The target was a BadM/Rrf2 family transcriptional regulator from Spirochaetota.

Target sequence: MDRIVAVSDTVNAGIHALALAEANGGSISAREAAERLQVSPSYLAKIMQKLAIKGLLTPTRGLGGGYALTKPAEQISCLEVLTLLEGDLPRRECLFAKAVCRTGTCALRTFCADTEKRLRTALETITVAAVARSF

Starting nanobody, numbered sequentially along the chain: EVQLVESGGGLVQAGGSLGLSCSASGLTFSDYIMGWYRQAPGKQREFVARIYIRGATNYADTVKGRFTISRDNAKNTVYLQMNSLKPEDTAVYYCSSKNGAEPTYWGQGTLVTVSS

Predicted structure:
């Protein structure tokens, strides 16, 4: 499913939960976000809690368990969400997680390095607000 | 009971300025995103400005650079300073509060009329 774009399910869900909160006027419950994203409520709640610990959301009072954005989604890049949830993108010079070539050089090295650079640039440029416009 | 009460509306000439305020009661004000919306006759209510819980702001493109939203949590009040007013800014202005866990609360609205 995700062989063309290597963004984890966790990062994808986090980006879209923040985008839904922005589209919903800056706040949303974990239950409503999970329903709209068609994911497990317990799974999304863990992600939203982590985003709150990292300062992108703050939990709010109420029966349904709400979360509010701490700043406009225009000020949140997709790279920021990835970094907060999973740490920095690995520098990858090989399609394998560990180098398997004996010489330490790989015919695909330039491709891997260029692909990582293009992905980082795109994620840094694309804001959560741009994602929110799709809802 | 949550109550949002707008004030400061009135008649002003184009190019002028007007300050709106919205007093909130019956809620823990600092836990809410506060916003201003407006509705011109025959049109849908539209977003104007929002101030987030930690004070960051967002504006509709049509008002950026002219309007400023601010909040005073000690007074449970959100403000909208409107400068360089245009006739198309004529509308009823509504205060809103949101926290994601409860329905959106709305004020009764205050009329702003900008004459040519």
């Amino acid at each position: 499913m995700d062989r063309i774009v290597a963004v984890s399910d966790t990062v994808n869900a986090g980006i879209h939960a923040l985008a839904l909160a922005e589209a919903n006027g800056g706040s949303i419950s974990a239950r409503e976000a999970a329903e709209r994203l068609q994911v497990s409520p317990s799974y999304l709640a863990k992600i939203m809690q982590k985003l709150a610990i990292k300062g992108l959301l703050t939990p709010t009072r109420g029966l349904g368990g709400g979360y509010a954005l701490t700043k406009p989604a225009e000020q949140i890049s997709c790279l920021e969400v990835l970094t907060l949830l999973e740490g920095d993108l690995p520098r990858r010079e090989c399609l394998f997680a560990k180098a398997v070539c004996r010489t330490g050089t790989c015919a695909l090295r330039t491709f891997c390095a260029d692909t990582e650079k293009r992905l980082r640039t795109a994620l840094e440029t694309i804001t959560v607000a741009a994602v929110a416009r799709s809802f | 009971e949550v109550q949002l009460v707008e004030s400061g509306g009135g008649l002003v000439q184009a190019g002028g300025s007007l300050g709106l305020s919205c007093s909130a009661s019956g809620l823990t004000f600092s836990d809410y995103i506060m916003g201003w919306y407006r509705q011109a006759p025959g049109k849908q209510r539209e977003f104007v400005a929002r101030i987030y819980i930690r004070g960051a702001t967002n504006y509709a493109d049509t008002v950026k650079g002219r309007f400023t939203i601010s909040r005073d949590n000690a007074k449970n009040t959100v403000y909208l300073q409107m400068n360089s007013l245009k006739p198309e800014d004529t509308a009823v202005y509504y205060c809103s509060s949101k926290n994601g866990a409860e329905p959106t609360y709305w004020g009764q609205g205050t009329l702003v009329t900008v004459s040519s």

All structures and binding effects here were predicted by evaluating computer-built interfaces, and none was measured.

The first mutant carried R50S. In the nanobody's CDR2, Arg50 lay against target Gly25 and hydrogen-bonded to its backbone. My guess from the modelling was that the edit greatly weakened binding. No reliable pose emerged, and serine was probably too short to reach that backbone.

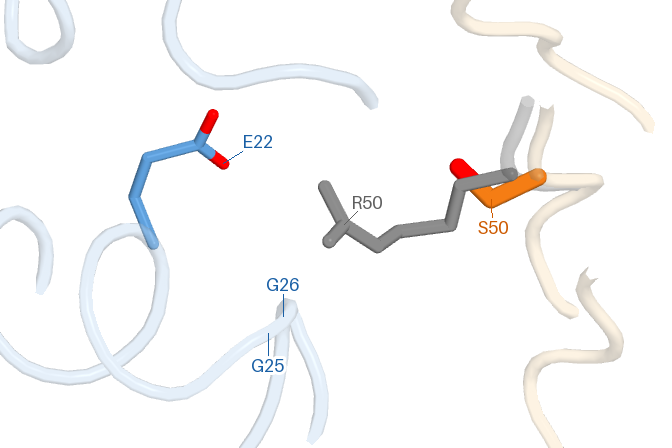
R50S near target Glu22, Gly25 and Gly26, with the old side chain gray, the new one orange and target residues blue. Throughout, dashed lines are the polar contacts of just the one model drawn; the text counts only contacts that most of the models share.

N99V changed CDR3, where Asn99 rested on target Thr60, bonded to it through its own main chain, and hydrogen-bonded to the Arg61 backbone. Built from the unchanged parent sequence, this mutant was predicted to be a far weaker binder. It could not be placed with confidence. Valine lacks the polar amide, and its branching may also have strained the loop.

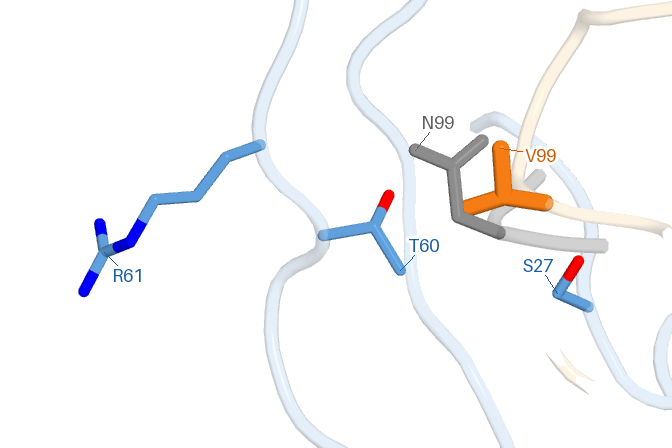
N99V with target Ser27, Thr60 and Arg61.

K98Q replaced the neighbouring CDR3 lysine, which leaned on target Gly25. Were it adopted, the target was expected to be held more weakly. The pose was uncertain, so the contacts offered no explanation.

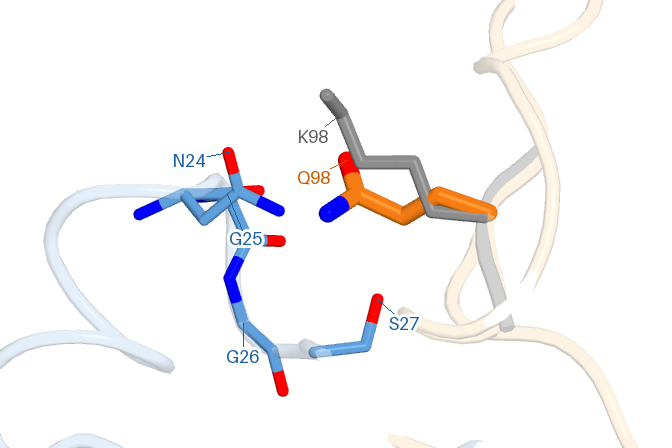
K98Q laid onto the parent's pose, beside target Asn24, Gly25, Gly26 and Ser27.

G100R put a long side chain on CDR3 Gly100, whose main chain hydrogen-bonded to target Ser27 and the Ser29 backbone. The calculations suggested much weaker binding, with no dependable pose. Such close approach to a target strand probably left no room for arginine.

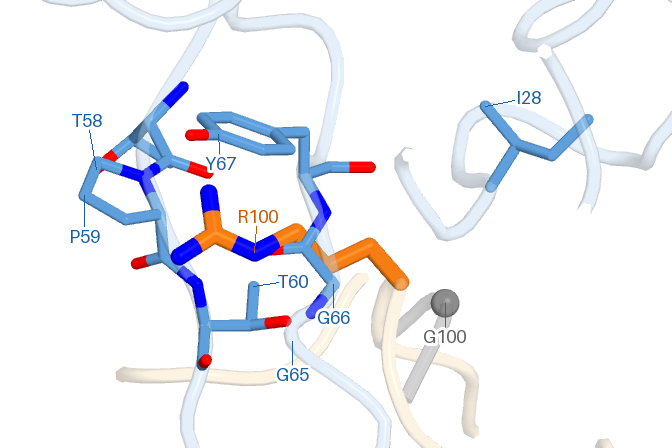
G100R laid onto the parent's pose, among target Ile28, Thr58, Pro59, Thr60, Gly65, Gly66 and Tyr67.

N58K altered a CDR2 asparagine that sat against target Pro72. This mutant was predicted to be the stronger binder and became the parent sequence. Lys58 kept the proline contact, lay along target Glu74, and formed salt bridges with both Glu22 and Glu74. A long, positive side chain apparently suited this acidic patch.

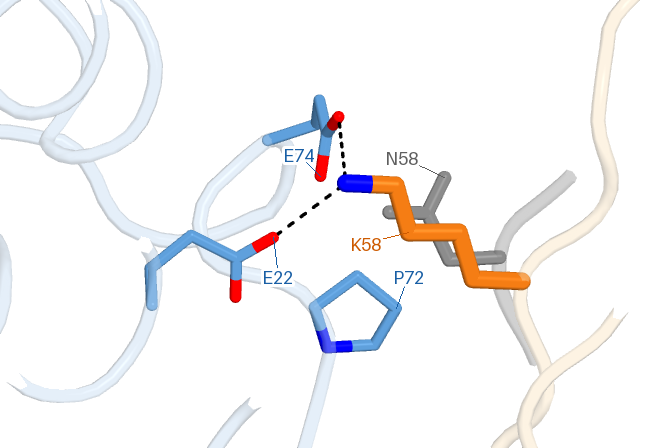
N58K with target Glu22, Pro72 and Glu74.

K98H returned to Lys98, which in the new parent touched target Asn24 and Gly25 and hydrogen-bonded to the Asn24 backbone. With histidine there, the target was expected to be held more tightly, and the edit was carried forward. His98 kept only the Gly25 contact, but the main chain of nanobody Asn99 gained a hydrogen bond to target Ser27. The ring may have seated CDR3 better than lysine or glutamine did.

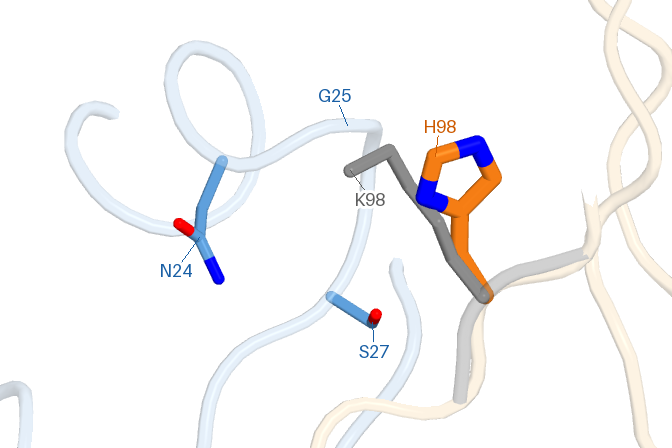
K98H with target Asn24, Gly25 and Ser27.

R50L+A101P touched two loops. Arg50 now made a salt bridge with target Glu22 besides its Gly25 contacts, while CDR3 Ala101 nestled against target Gly62 and Gly64. My reading of the prediction was that the pair severely weakened binding. No trustworthy pose was found. Leucine removed a charge and proline constrained the backbone, but this mutant could not separate their effects.

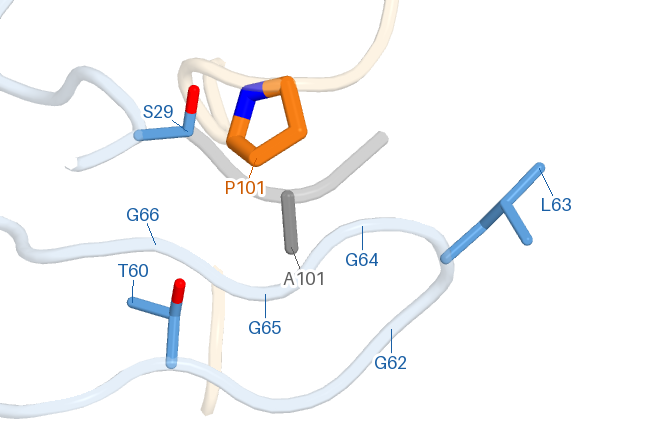
The A101P edit with target Ser29, Thr60, Gly62, Leu63, Gly64, Gly65 and Gly66.

T57I+E102T changed two peripheral residues: CDR2 Thr57 grazed target Pro72, and CDR3 Glu102 grazed target Gly62. The double mutant was computed to be the stronger binder, and both edits entered the parent sequence. Ile57 still only brushed Pro72, and Thr102 brushed Arg61 and Gly62. These faint contacts did not explain the gain, and neither edit could be credited alone.

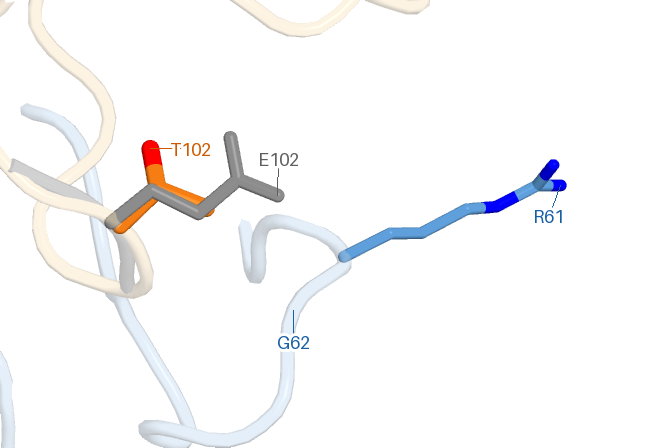
The E102T edit with target Arg61 and Gly62.

Y52F removed the hydroxyl of CDR2 Tyr52, which hydrogen-bonded to target Glu22 while the ring covered Leu69, Thr70, Lys71 and Pro72. Were this edit kept, the predicted hold on the target would be far weaker. Phe52 preserved all that packing but lost the hydrogen bond, and a new one from nanobody Asp31 to the target's Arg61 backbone evidently did not compensate. I inferred that the hydroxyl mattered greatly.

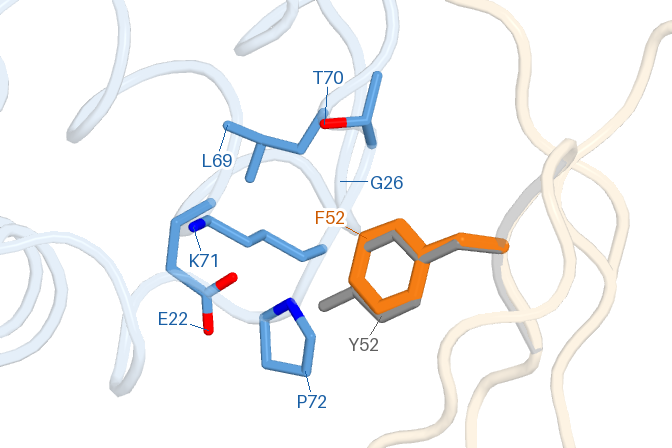
Y52F with target Glu22, Gly26, Leu69, Thr70, Lys71 and Pro72.

R54Y exchanged a CDR2 arginine that rested on target Thr70. My guess from the computation was that binding stayed about the same, so the parent sequence stood. Tyr54 retained that contact and added packing and a hydrogen bond with target Thr58. The position seemed tolerant, though the extra contacts brought no evident benefit.

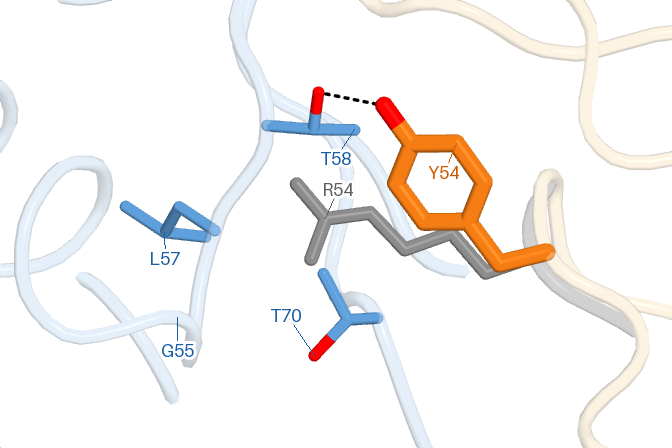
R54Y with target Gly55, Leu57, Thr58 and Thr70.

R50L was then made alone, replacing the arginine that linked target Glu22 and the Gly25 backbone. This mutant was modelled as a much weaker binder than the parent. Leu50 made neither polar interaction and scarcely reached Gly25, so a hydrophobic side chain seemed a poor match here. This edit could have accounted for the result of R50L+A101P, leaving the proline's effect unknown.

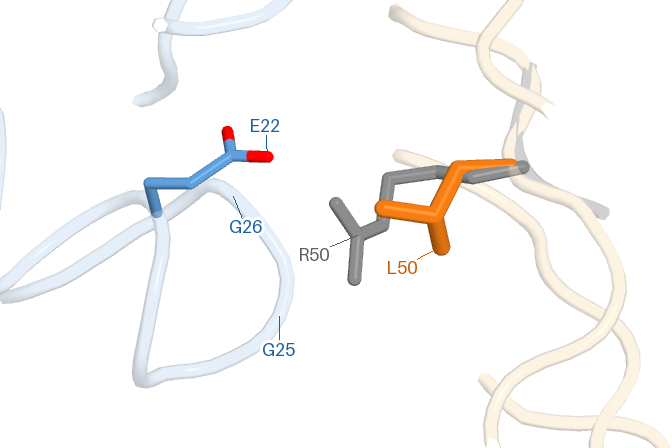
R50L with target Glu22, Gly25 and Gly26.

A56G took the methyl group from CDR2 Ala56, which pressed on target Lys71. With this edit, the target was expected to be held far more loosely. Gly56 merely skimmed target Pro72, and nanobody Tyr52 lost its packing on Thr70. The alanine probably both filled space and steadied the turn supporting the tyrosine.

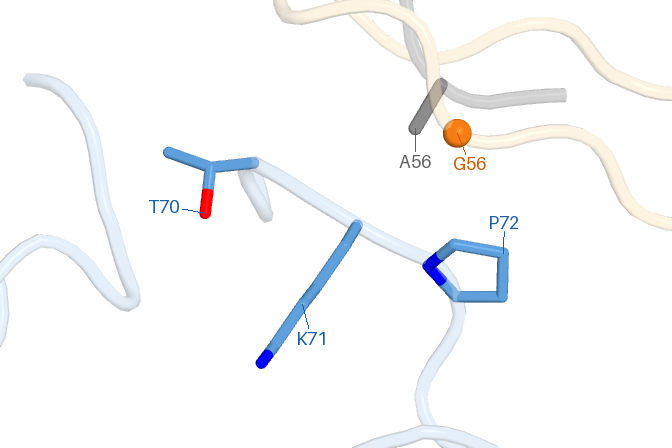
A56G with target Thr70, Lys71 and Pro72.

R50K swapped one positive side chain for another at the position contacting target Glu22 and Gly25. I took the prediction to mean a large loss of binding. Lys50 still hydrogen-bonded to the Gly25 backbone, but the salt bridge and packing disappeared, as did the bond from nanobody Tyr52 to Glu22. Arginine's broad guanidinium group could apparently engage both partners at once, which serine, leucine and lysine could not.

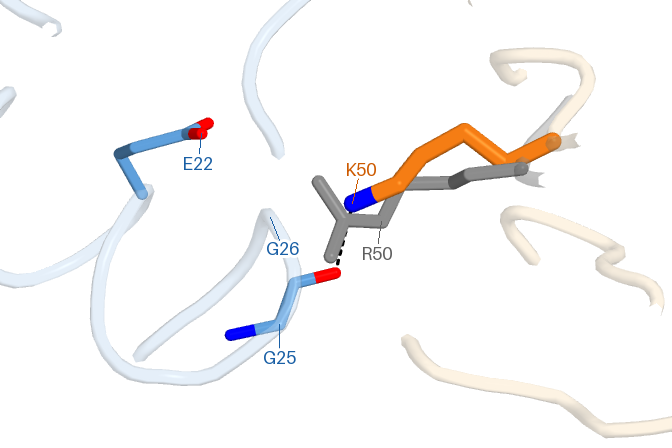
R50K with target Glu22, Gly25 and Gly26.

H98P replaced the CDR3 histidine lying against target Gly25. The mutant was predicted to be a far weaker binder than its parent. Pro98 still touched Gly25, and nanobody Ala56 gained contact with target Pro72. However, nanobody Asn99 lost its hydrogen bonds to target Ser27 and Arg61, and Ala101 came away from target Gly62. Proline had probably distorted the loop beyond it.

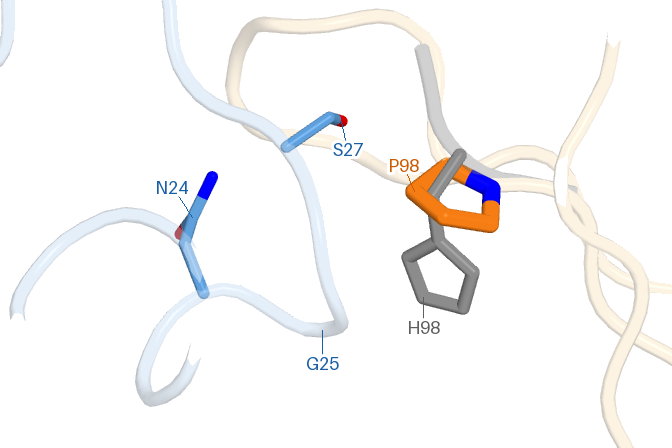
H98P with target Asn24, Gly25 and Ser27.

Y52E put a carboxylate in place of the tyrosine that bonded to target Glu22 and covered Leu69 through Pro72. Were it adopted, the target was expected to be held much more weakly. The modelling settled on no clear pose. Glutamate gave up the ring and would likely have repelled Glu22.

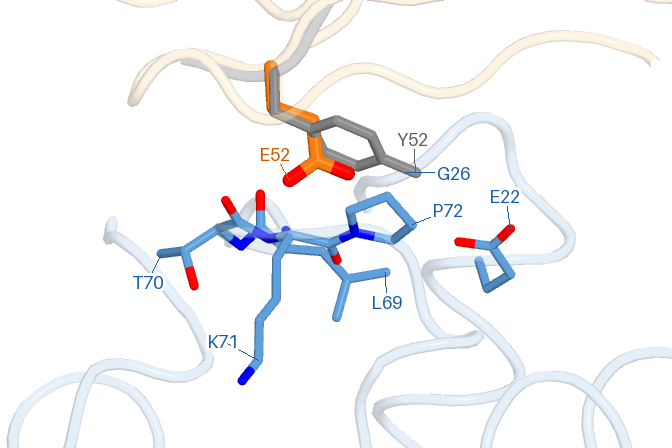
Y52E laid onto the parent's pose, beside target Glu22, Gly26, Leu69, Thr70, Lys71 and Pro72.

The best design overall carried T57I+N58K+K98H+E102T. It had a confidently modelled interface and was predicted to bind far better than the starting nanobody.

Final sequence: EVQLVESGGGLVQAGGSLGLSCSASGLTFSDYIMGWYRQAPGKQREFVARIYIRGAIKYADTVKGRFTISRDNAKNTVYLQMNSLKPEDTAVYYCSSHNGATPTYWGQGTLVTVSS

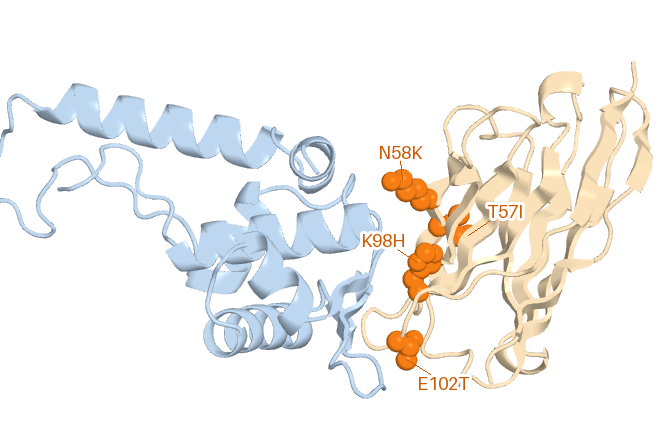
The whole final complex, with the target pale blue, the nanobody pale orange and the side chains that differ from the start as orange spheres.

The predictions favored a CDR2 that surrounded target Glu22 with complementary groups: arginine at 50, also bonding to the target's Gly25 backbone; tyrosine at 52, supplying both hydroxyl and ring; and lysine at 58, also reaching target Glu74. Alanine was preferred to glycine at 56, while 54 accepted arginine or tyrosine. In CDR3 they favored histidine at 98, asparagine at 99 and glycine at 100, apparently keeping the main chain close to target Ser27, Ser29 and Thr60, with Ala101 against the target's glycine-rich loop. Ile57 and Thr102 were supported only as a pair. In CDR1, Asp31 paired with target Arg61 and Ile33 lay on target Gly26 and Ala68, but neither was varied.

The changes to avoid, on these predictions, were bulk at nanobody position 100, valine at 99, proline or glutamine at 98, acid at 52, and even conservative swaps that broke the polar network around target Glu22.